# Fitting an antibody Fv to a charged, helical patch on a Providencia protein

This site posed a problem of mixed chemistry. It was rich in lysine and arginine, whose charged tips seek water or an acid while their long carbon stems can lie against nonpolar groups, and hydrophobic and acidic residues sat among them. The target was a putative DNA-binding phage-related protein from Providencia. All structures and binding outcomes here were computed, and none was measured.

Target sequence: MKNDDLALVSLADLKAELLQDNEVQQRYLELQVRKALIYDLKSARIAKKLTQSQVADRMHTQKQNVSRLEQGEFDPKLGTLLKYAEAVGGRITVDFSQK

Starting Fv: VH: QVQLVQSGAEVKKPGASVKVSCKASGYTFTSDDMNWMRQAPGQGLEWMGWINTFYGSSTYADKFQGRVTFTLDTSISTAYMELSRLRSDDTAVYYCARVAIDDDTFRVYWGQGTLVTVSS VL: DVVMTQSPLSLPVTLGQPASISCRSSQSLGRPGDPIALHWYLQKPGQSPQLLIYLVSNRASGVPDRFSGSGSGTDFTLKISRVEAEDVGVYYCMQDDLGLWTFGQGTKLEIK

Here is the predicted structure of the unmutated complex.
Amino acid sequence: MKNDDLALVSLADLKAELLQDNEVQQRYLELQVRKALIYDLKSARIAKKLTQSQVADRMHTQKQNVSRLEQGEFDPKLGTLLKYAEAVGGRITVDFSQK
Amino acid sequence: QVQLVQSGAEVKKPGASVKVSCKASGYTFTSDDMNWMRQAPGQGLEWMGWINTFYGSSTYADKFQGRVTFTLDTSISTAYMELSRLRSDDTAVYYCARVAIDDDTFRVYWGQGTLVTVSS
Amino acid sequence: DVVMTQSPLSLPVTLGQPASISCRSSQSLGRPGDPIALHWYLQKPGQSPQLLIYLVSNRASGVPDRFSGSGSGTDFTLKISRVEAEDVGVYYCMQDDLGLWTFGQGTKLEIK
């Protein structure tokens, strides 16, 4: 459906609302992907029956850093995520099959 | 304080369905999976399966595949187990349980149990 | 599936004496470098199960030191150094190492 049933006067306003909604949706999606990644890492730790302290030891970091990472309240550095994945016997890869 | 509070006892006739609820409090509900077990009177513990509380996907023990369904309502931190086509040998206490492995602690939290009686 | 076999299934014990319960799995438990997910529960009459021993040998919070666990591979043991009246109930071993939970048949401990 194209077009020009729309009132020209409101088009700029409609675009602004759609852009704001898209930006909100983009940030929401980014947060959901981060939460899912952190959840999957924690699930792997639980599946191996490892404590946060044991993962921290494998990562050569403090236990509280693992605890804060698992809470998901900040955007962690990629290097930190990679060390965590290795500590629980995994790897982080990029999947292009669902684009 | 972590708590798992289950719905009350139910009496059902053969062929019916039952839905047991398990309300969680004291932790982030979607951060840990939920397991379901049952125990027939005078018998041992039997694992029924688990549900991933983040993704909502389930794994069912073979014995219950096709008759049991796990669901969630994350808005009220509640997990549900529904067992259909009930038989008299489904009479049991049904439990939900959460495993927590934090710091240097390993804990398992059990609901109080829900007695389901199936009789004609 | 993994089958967990307990022995004995009935265990009458004199108060103050030691007790031992065996649990054998149909498959070797544990992966190199990871803890072995073999646990022991006590279910006292009229109660929900409670965790006694986790990961083979660790006592859960509040569990007295007269309880101990050991084992590896397919053979695991729960020991009670001196049985007390409060120890009456059914003991279960359970594994969650291989992707699903499997309980042993239970061992009913009674004071004779």

Numbering runs sequentially along each chain, without an antibody scheme. Binder residues are marked VH or VL, and unmarked residues belong to the target. The starting Fv served as the first lead.

## 1. VH 55 and VL 96

Replacing VH tyrosine 55 with valine and VL aspartate 96 with tyrosine gave a variant that underperformed in silico. VH Tyr55, in CDR-H2, had rested against Ala36, Tyr39 and Asp40 and hydrogen-bonded to Asp40, while VL Asp96, in CDR-L3, had formed a salt bridge with Lys49. No reliable pose emerged. Valine cannot make that hydrogen bond and tyrosine lacks the charge, so either could have been responsible.

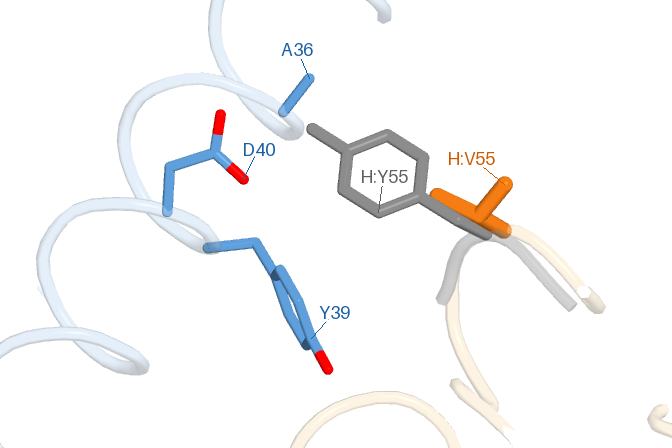
VH tyrosine 55 to valine, overlaid on the earlier pose, with the old side chain gray, the new one orange, and target Ala36, Tyr39 and Asp40 blue. In every panel, a dashed line is a polar contact in that particular model; only those that persist from model to model count as bonds in the text.

## 2. VH 30, VL 33 and VL 34

VH threonine 30 to tryptophan, VL glycine 33 to aspartate and VL aspartate 34 to glutamine together roughly matched the current lead and were not kept. The tryptophan leaned on Tyr39, which the threonine had only grazed. In CDR-L1, the salt bridge to Lys48 moved to VL Asp33, but both positions lost their bonds to Arg58. Gains and losses may have cancelled.

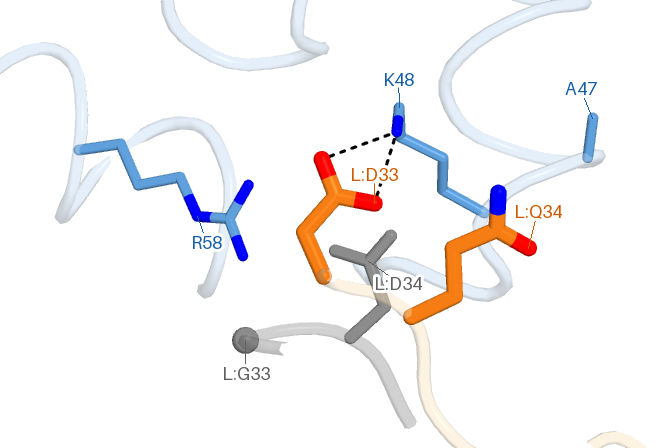
VL aspartate 34 to glutamine and glycine 33 to aspartate, beside target Lys48 and Arg58.

## 3. VH 33 and VL 35

The variant combining VH aspartate 33 to phenylalanine with VL proline 35 to tyrosine underperformed. The aspartate, in CDR-H1, had hydrogen-bonded to Tyr39, and the CDR-L1 proline had nestled against Lys49 and Leu50. The complex could not be modelled with confidence, so crowding by the new rings remained only a possibility.

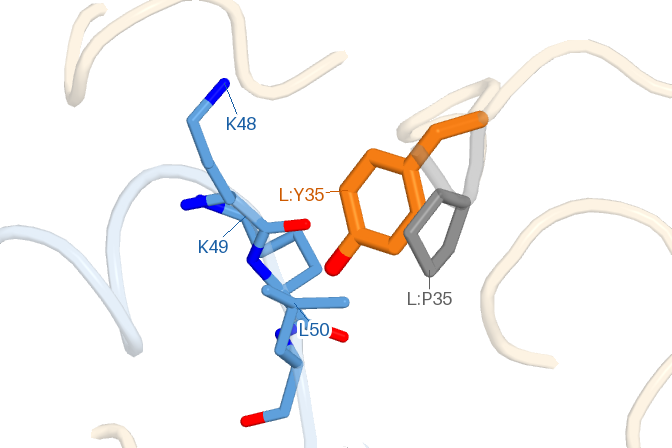
VL proline 35 to tyrosine, overlaid on the earlier pose near target Lys48, Lys49 and Leu50.

## 4. VH 102, VH 104 and VL 35

With VH aspartate 102 to leucine, VH aspartate 104 to histidine and VL proline 35 to glutamine, the Fv underperformed in silico. Both CDR-H3 aspartates had only skimmed the region around Thr51, whereas the proline had sat directly on the target. No dependable pose was obtained. Losing the proline's rigidity or shedding negative charge near a basic surface could each have contributed.

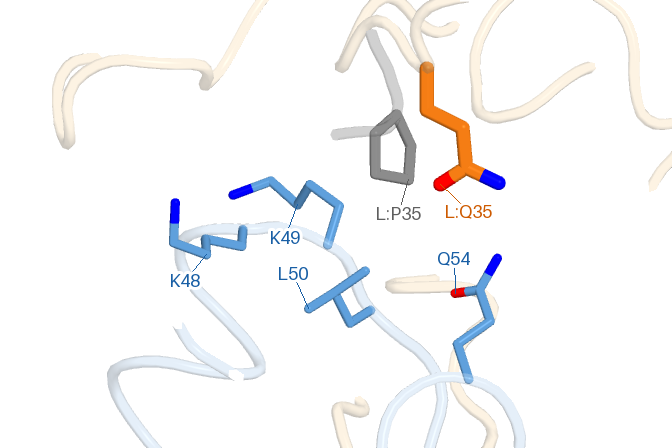
VL proline 35 to glutamine, placed on the earlier pose beside target Lys49, Leu50 and Gln54.

## 5. VH 32, VH 33 and VH 55

Three VH replacements, aspartate 32 to asparagine, aspartate 33 to methionine and tyrosine 55 to phenylalanine, jointly outperformed the current lead in silico and were carried forward. They gave up the salt bridge to Lys42 and hydrogen bonds to Tyr39 and Asp40, and the phenylalanine retained packing only with Ala36.

Their neighbours adjusted, however. VH Thr53 took over from VH Asn52 in hydrogen-bonding to Tyr39, and VH Val99 met Ile46. Removing acids that are costly to bury may have let VH settle better on this partly nonpolar helix, although no single replacement could be credited.

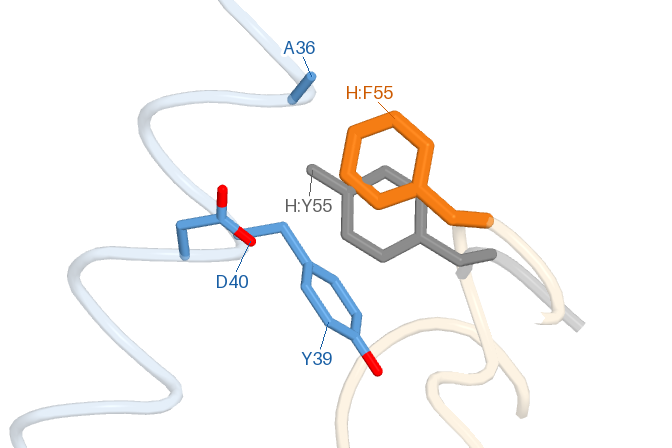
VH tyrosine 55 to phenylalanine, facing target Ala36, Tyr39 and Asp40.

## 6. VH 54, VH 101 and VL 98

VH phenylalanine 54 to leucine, VH isoleucine 101 to tyrosine and VL leucine 98 to aspartate underperformed as a set. VH Leu54 no longer reached Ala36. VH Tyr101 kept the backbone hydrogen bond to Arg45 but traded Ile46 for Leu50. VL Asp98 lost the leucine's backbone bond to Ala47 and its packing on Lys48, without gaining a salt bridge. Poorer nonpolar fit was a plausible common cause.

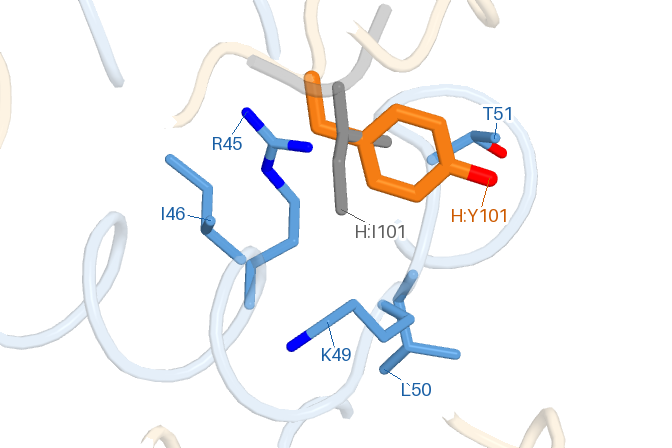
VH isoleucine 101 to tyrosine, among target Arg45, Ile46, Lys49, Leu50 and Thr51.

## 7. VL 37

On its own, VL alanine 37 to lysine underperformed by a wide margin in silico. The small CDR-L1 alanine had been tucked against Lys49. The variant yielded no trustworthy pose, but a long cation here would probably both crowd and repel the target's lysine.

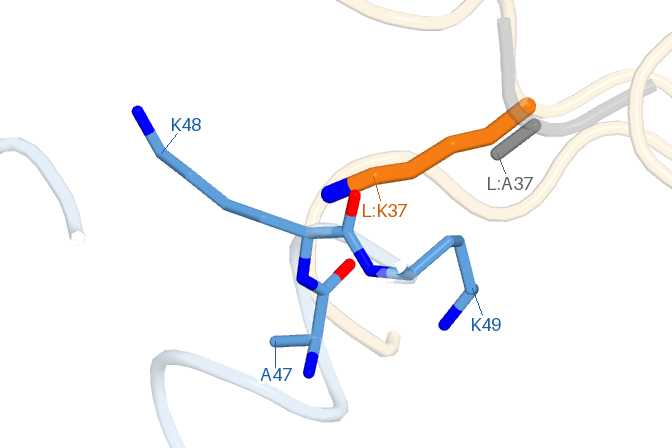
VL alanine 37 to lysine, superimposed on the earlier pose by target Ala47, Lys48 and Lys49.

## 8. VL 99

The single replacement VL glycine 99 to tyrosine underperformed the current lead. The CDR-L3 glycine had hardly engaged the target, while the tyrosine lay against Ser43 and Ala47 and hydrogen-bonded to the Ser43 backbone. Meanwhile VL Leu98 lost its packing on Lys48, and VH Asp103 its bond to the Ser53 backbone. The ring may have made its contacts at the expense of more useful ones.

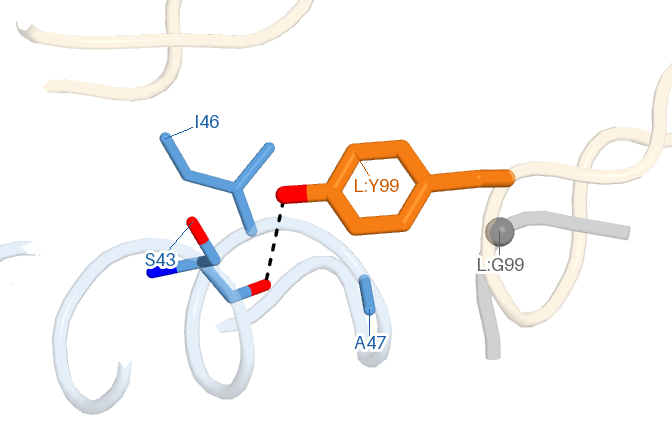
VL glycine 99 to tyrosine, next to target Ser43, Ile46 and Ala47.

## 9. VH 101

Changing VH isoleucine 101 to valine produced a variant that underperformed in silico. This CDR-H3 isoleucine had spanned Ile46, Lys49 and Thr51 while its backbone bonded to Arg45. The new pose was uncertain, but because valine is similarly branched and just one carbon smaller, the result suggested a need for close shape matching.

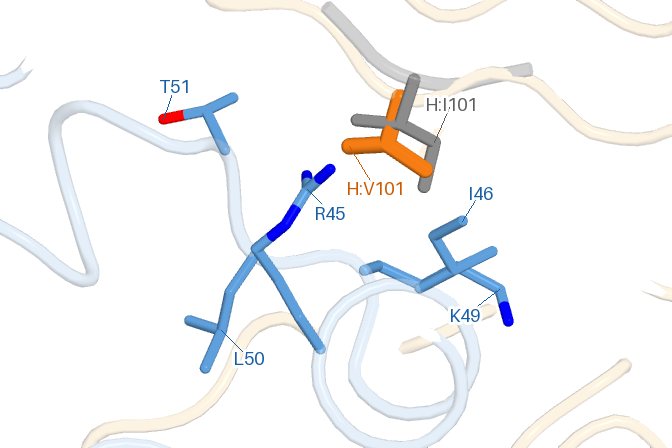
VH isoleucine 101 to valine, with target Arg45, Ile46, Lys49 and Thr51.

## 10. VL 39 and VL 55

Paired together, VL histidine 39 to tyrosine and VL leucine 55 to glutamine underperformed badly. The CDR-L2 leucine had pressed against Lys49, which the histidine had merely brushed. No convincing complex was predicted. A larger ring or a more polar neighbour might each have disturbed the enclosure around that lysine.

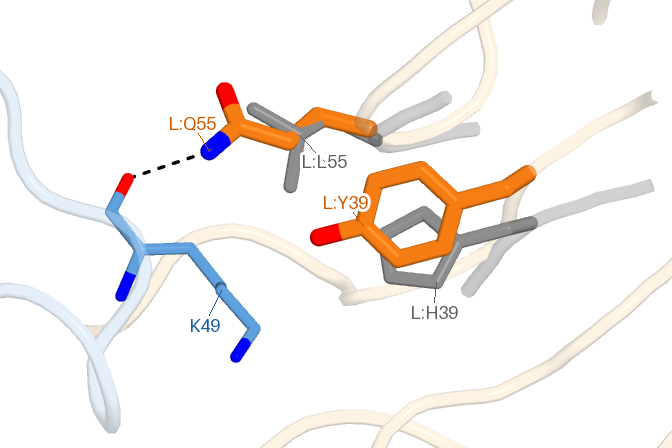
VL leucine 55 to glutamine and histidine 39 to tyrosine, around target Lys49.

## 11. VH 55 and VL 37

A variant carrying VH phenylalanine 55 to lysine and VL alanine 37 to tyrosine greatly underperformed in silico. The original residues had contacted Ala36 and Lys49 respectively, and their replacements could not be placed reliably. The result fitted the idea that VL 37 had little spare room, though the lost VH ring could also have mattered.

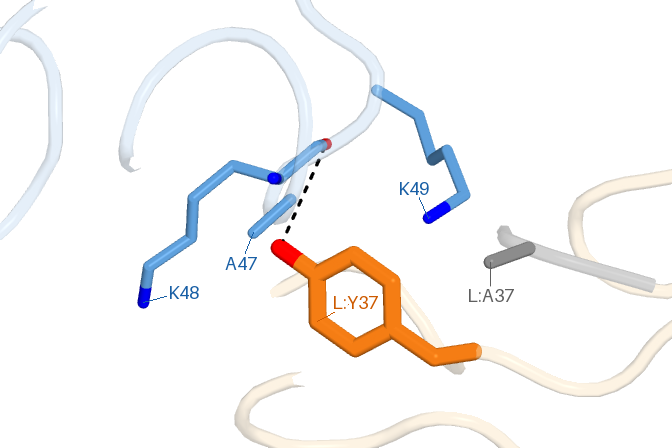
VL alanine 37 to tyrosine, near target Ala47, Lys48 and Lys49.

## 12. VL 35

VL proline 35 to methionine, made alone, underperformed by a large margin. The proline had fitted against Lys49 and Leu50, and no credible pose was found without it. Since methionine is also nonpolar, the proline's compact shape or its restraint of CDR-L1 probably mattered. That reading also suited the tyrosine and glutamine in variants 3 and 4.

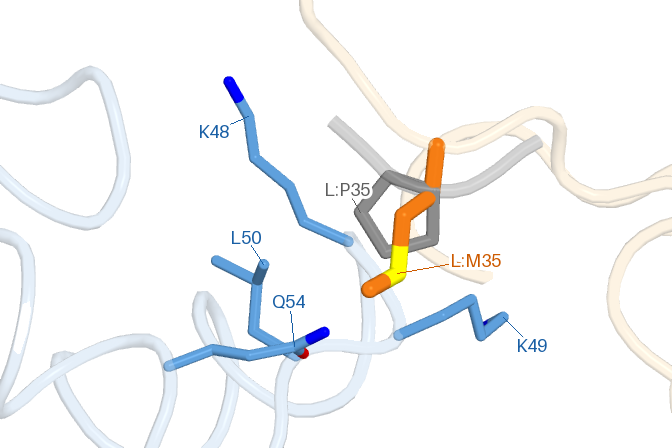
VL proline 35 to methionine, overlaid on the earlier pose by target Lys48, Lys49 and Leu50.

## 13. VH 52

After the change of VH asparagine 52 to phenylalanine, the Fv underperformed in silico. The CDR-H2 asparagine had sat against Tyr39. The variant's pose was too doubtful to interpret, but a broad, rigid ring may have fitted poorly beside that tyrosine.

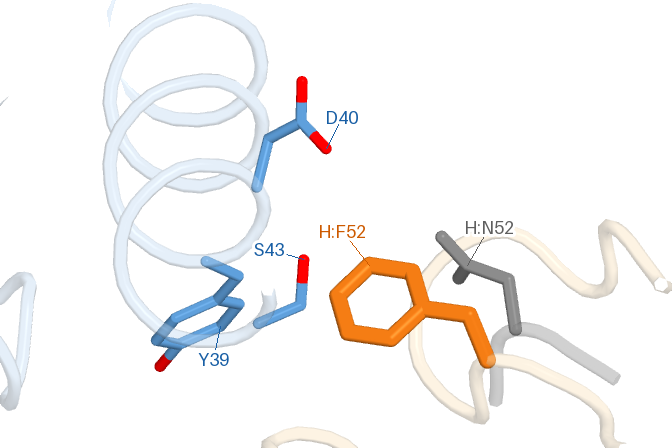
VH asparagine 52 to phenylalanine, alongside target Tyr39, Asp40 and Ser43.

## 14. VH 55 and VL 34

The combination of VH phenylalanine 55 to tyrosine and VL aspartate 34 to tyrosine outperformed in silico and became the current lead. The restored VH Tyr55 again touched Tyr39 and hydrogen-bonded to Asp40. VL Tyr34 exchanged salt bridges with Lys48 and Arg58 for packing against Lys48 and Leu50.

Elsewhere, VH Asn32 reached Ile46 and VH Asn52 regained its bond to Tyr39, while hydrogen bonds from VH Asp103 to Ser53 and from the VL Asp96 backbone to Lys49 disappeared. Exposed salt bridges often contribute little because water competes for the charges, so covering nonpolar surface may have been a good trade. The two replacements were not tested separately.

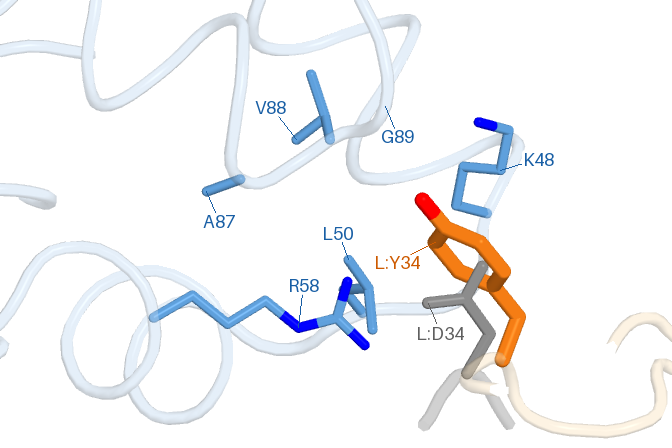
VL aspartate 34 to tyrosine, with target Lys48, Leu50, Arg58 and Val88.

## 15. VL 33 and VL 34

VL glycine 33 to lysine with VL tyrosine 34 to leucine came out about level with the current lead, which stayed in place. VL Lys33 preserved the backbone bond to Arg58, VL Leu34 covered Lys48 and Leu50 as the tyrosine had, and VL Asp96 added packing on Lys49. An aromatic ring therefore seemed dispensable at VL 34.

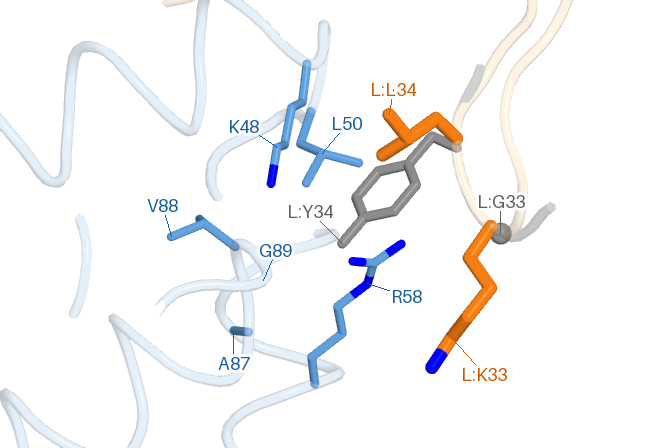
VL tyrosine 34 to leucine and glycine 33 to lysine, near target Lys48, Leu50 and Arg58.

## 16. VH 52

The lone replacement VH asparagine 52 to lysine outperformed the current lead in silico and was kept. The lysine still lay against Tyr39 but lacked the asparagine's hydrogen bond. VH Asn32 gained a backbone bond to Tyr39 and lost its packing on Ile46. A slender, flexible chain may have followed the tyrosine's surface where phenylalanine could not, though the contacts alone did not clearly explain the gain.

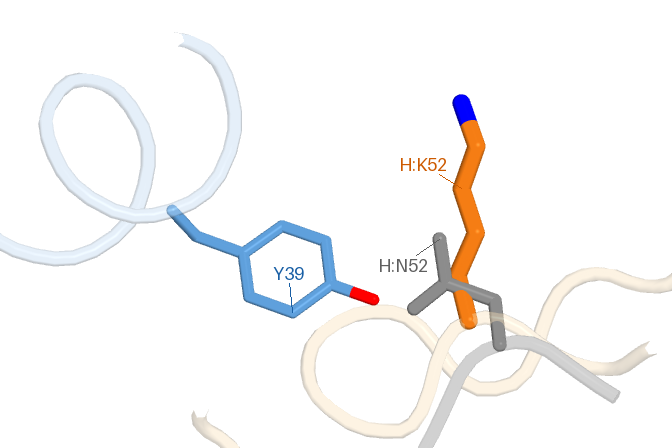
VH asparagine 52 to lysine, beside target Tyr39.

## What the predictions favored

Variant 16 was the best overall and far outperformed the start in silico, with a moderately confident predicted interface. It differed from the start by VH Asn32, VH Met33, VH Lys52 and VL Tyr34.

Final Fv: VH: QVQLVQSGAEVKKPGASVKVSCKASGYTFTSNMMNWMRQAPGQGLEWMGWIKTFYGSSTYADKFQGRVTFTLDTSISTAYMELSRLRSDDTAVYYCARVAIDDDTFRVYWGQGTLVTVSS VL: DVVMTQSPLSLPVTLGQPASISCRSSQSLGRPGYPIALHWYLQKPGQSPQLLIYLVSNRASGVPDRFSGSGSGTDFTLKISRVEAEDVGVYYCMQDDLGLWTFGQGTKLEIK

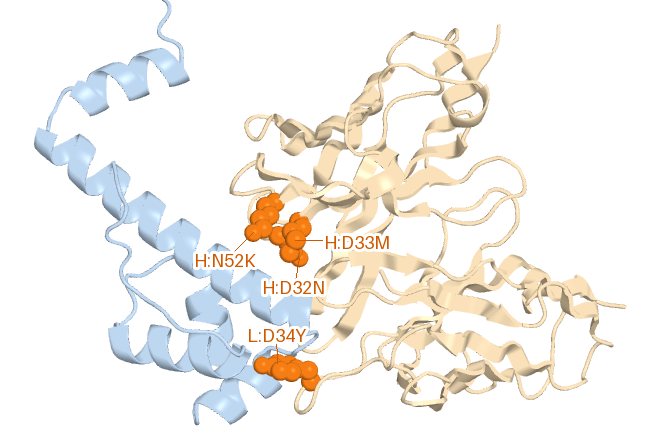
The final complex, with the target pale blue, the binder pale orange and side chains that differ from the start as orange spheres.

On the helix around Tyr39, the predictions favored aromatic rings at VH 54 and 55, with a tyrosine hydroxyl reaching Asp40, and lysine over asparagine or phenylalanine at VH 52. Neutral residues at VH 32 and 33 were favored as part of a combined change.

Around Lys49, predicted binding appeared to depend on a snug enclosure of VH Ile101, VL Pro35, VL Ala37 and VL Leu55, with VL Asp96 supplying the countercharge. Single replacements supported the first three most directly. Nearby, tyrosine or leucine at VL 34 could cover Lys48 and Leu50.

The predictions argued against enlarging VL 37 or VL 99, replacing VL Pro35, or changing the size of VH Ile101. Overall, they favored closely fitted nonpolar side chains along the target's lysines, with acids placed selectively, as with VL Asp96 at Lys49 and VH Asp103 at Lys63.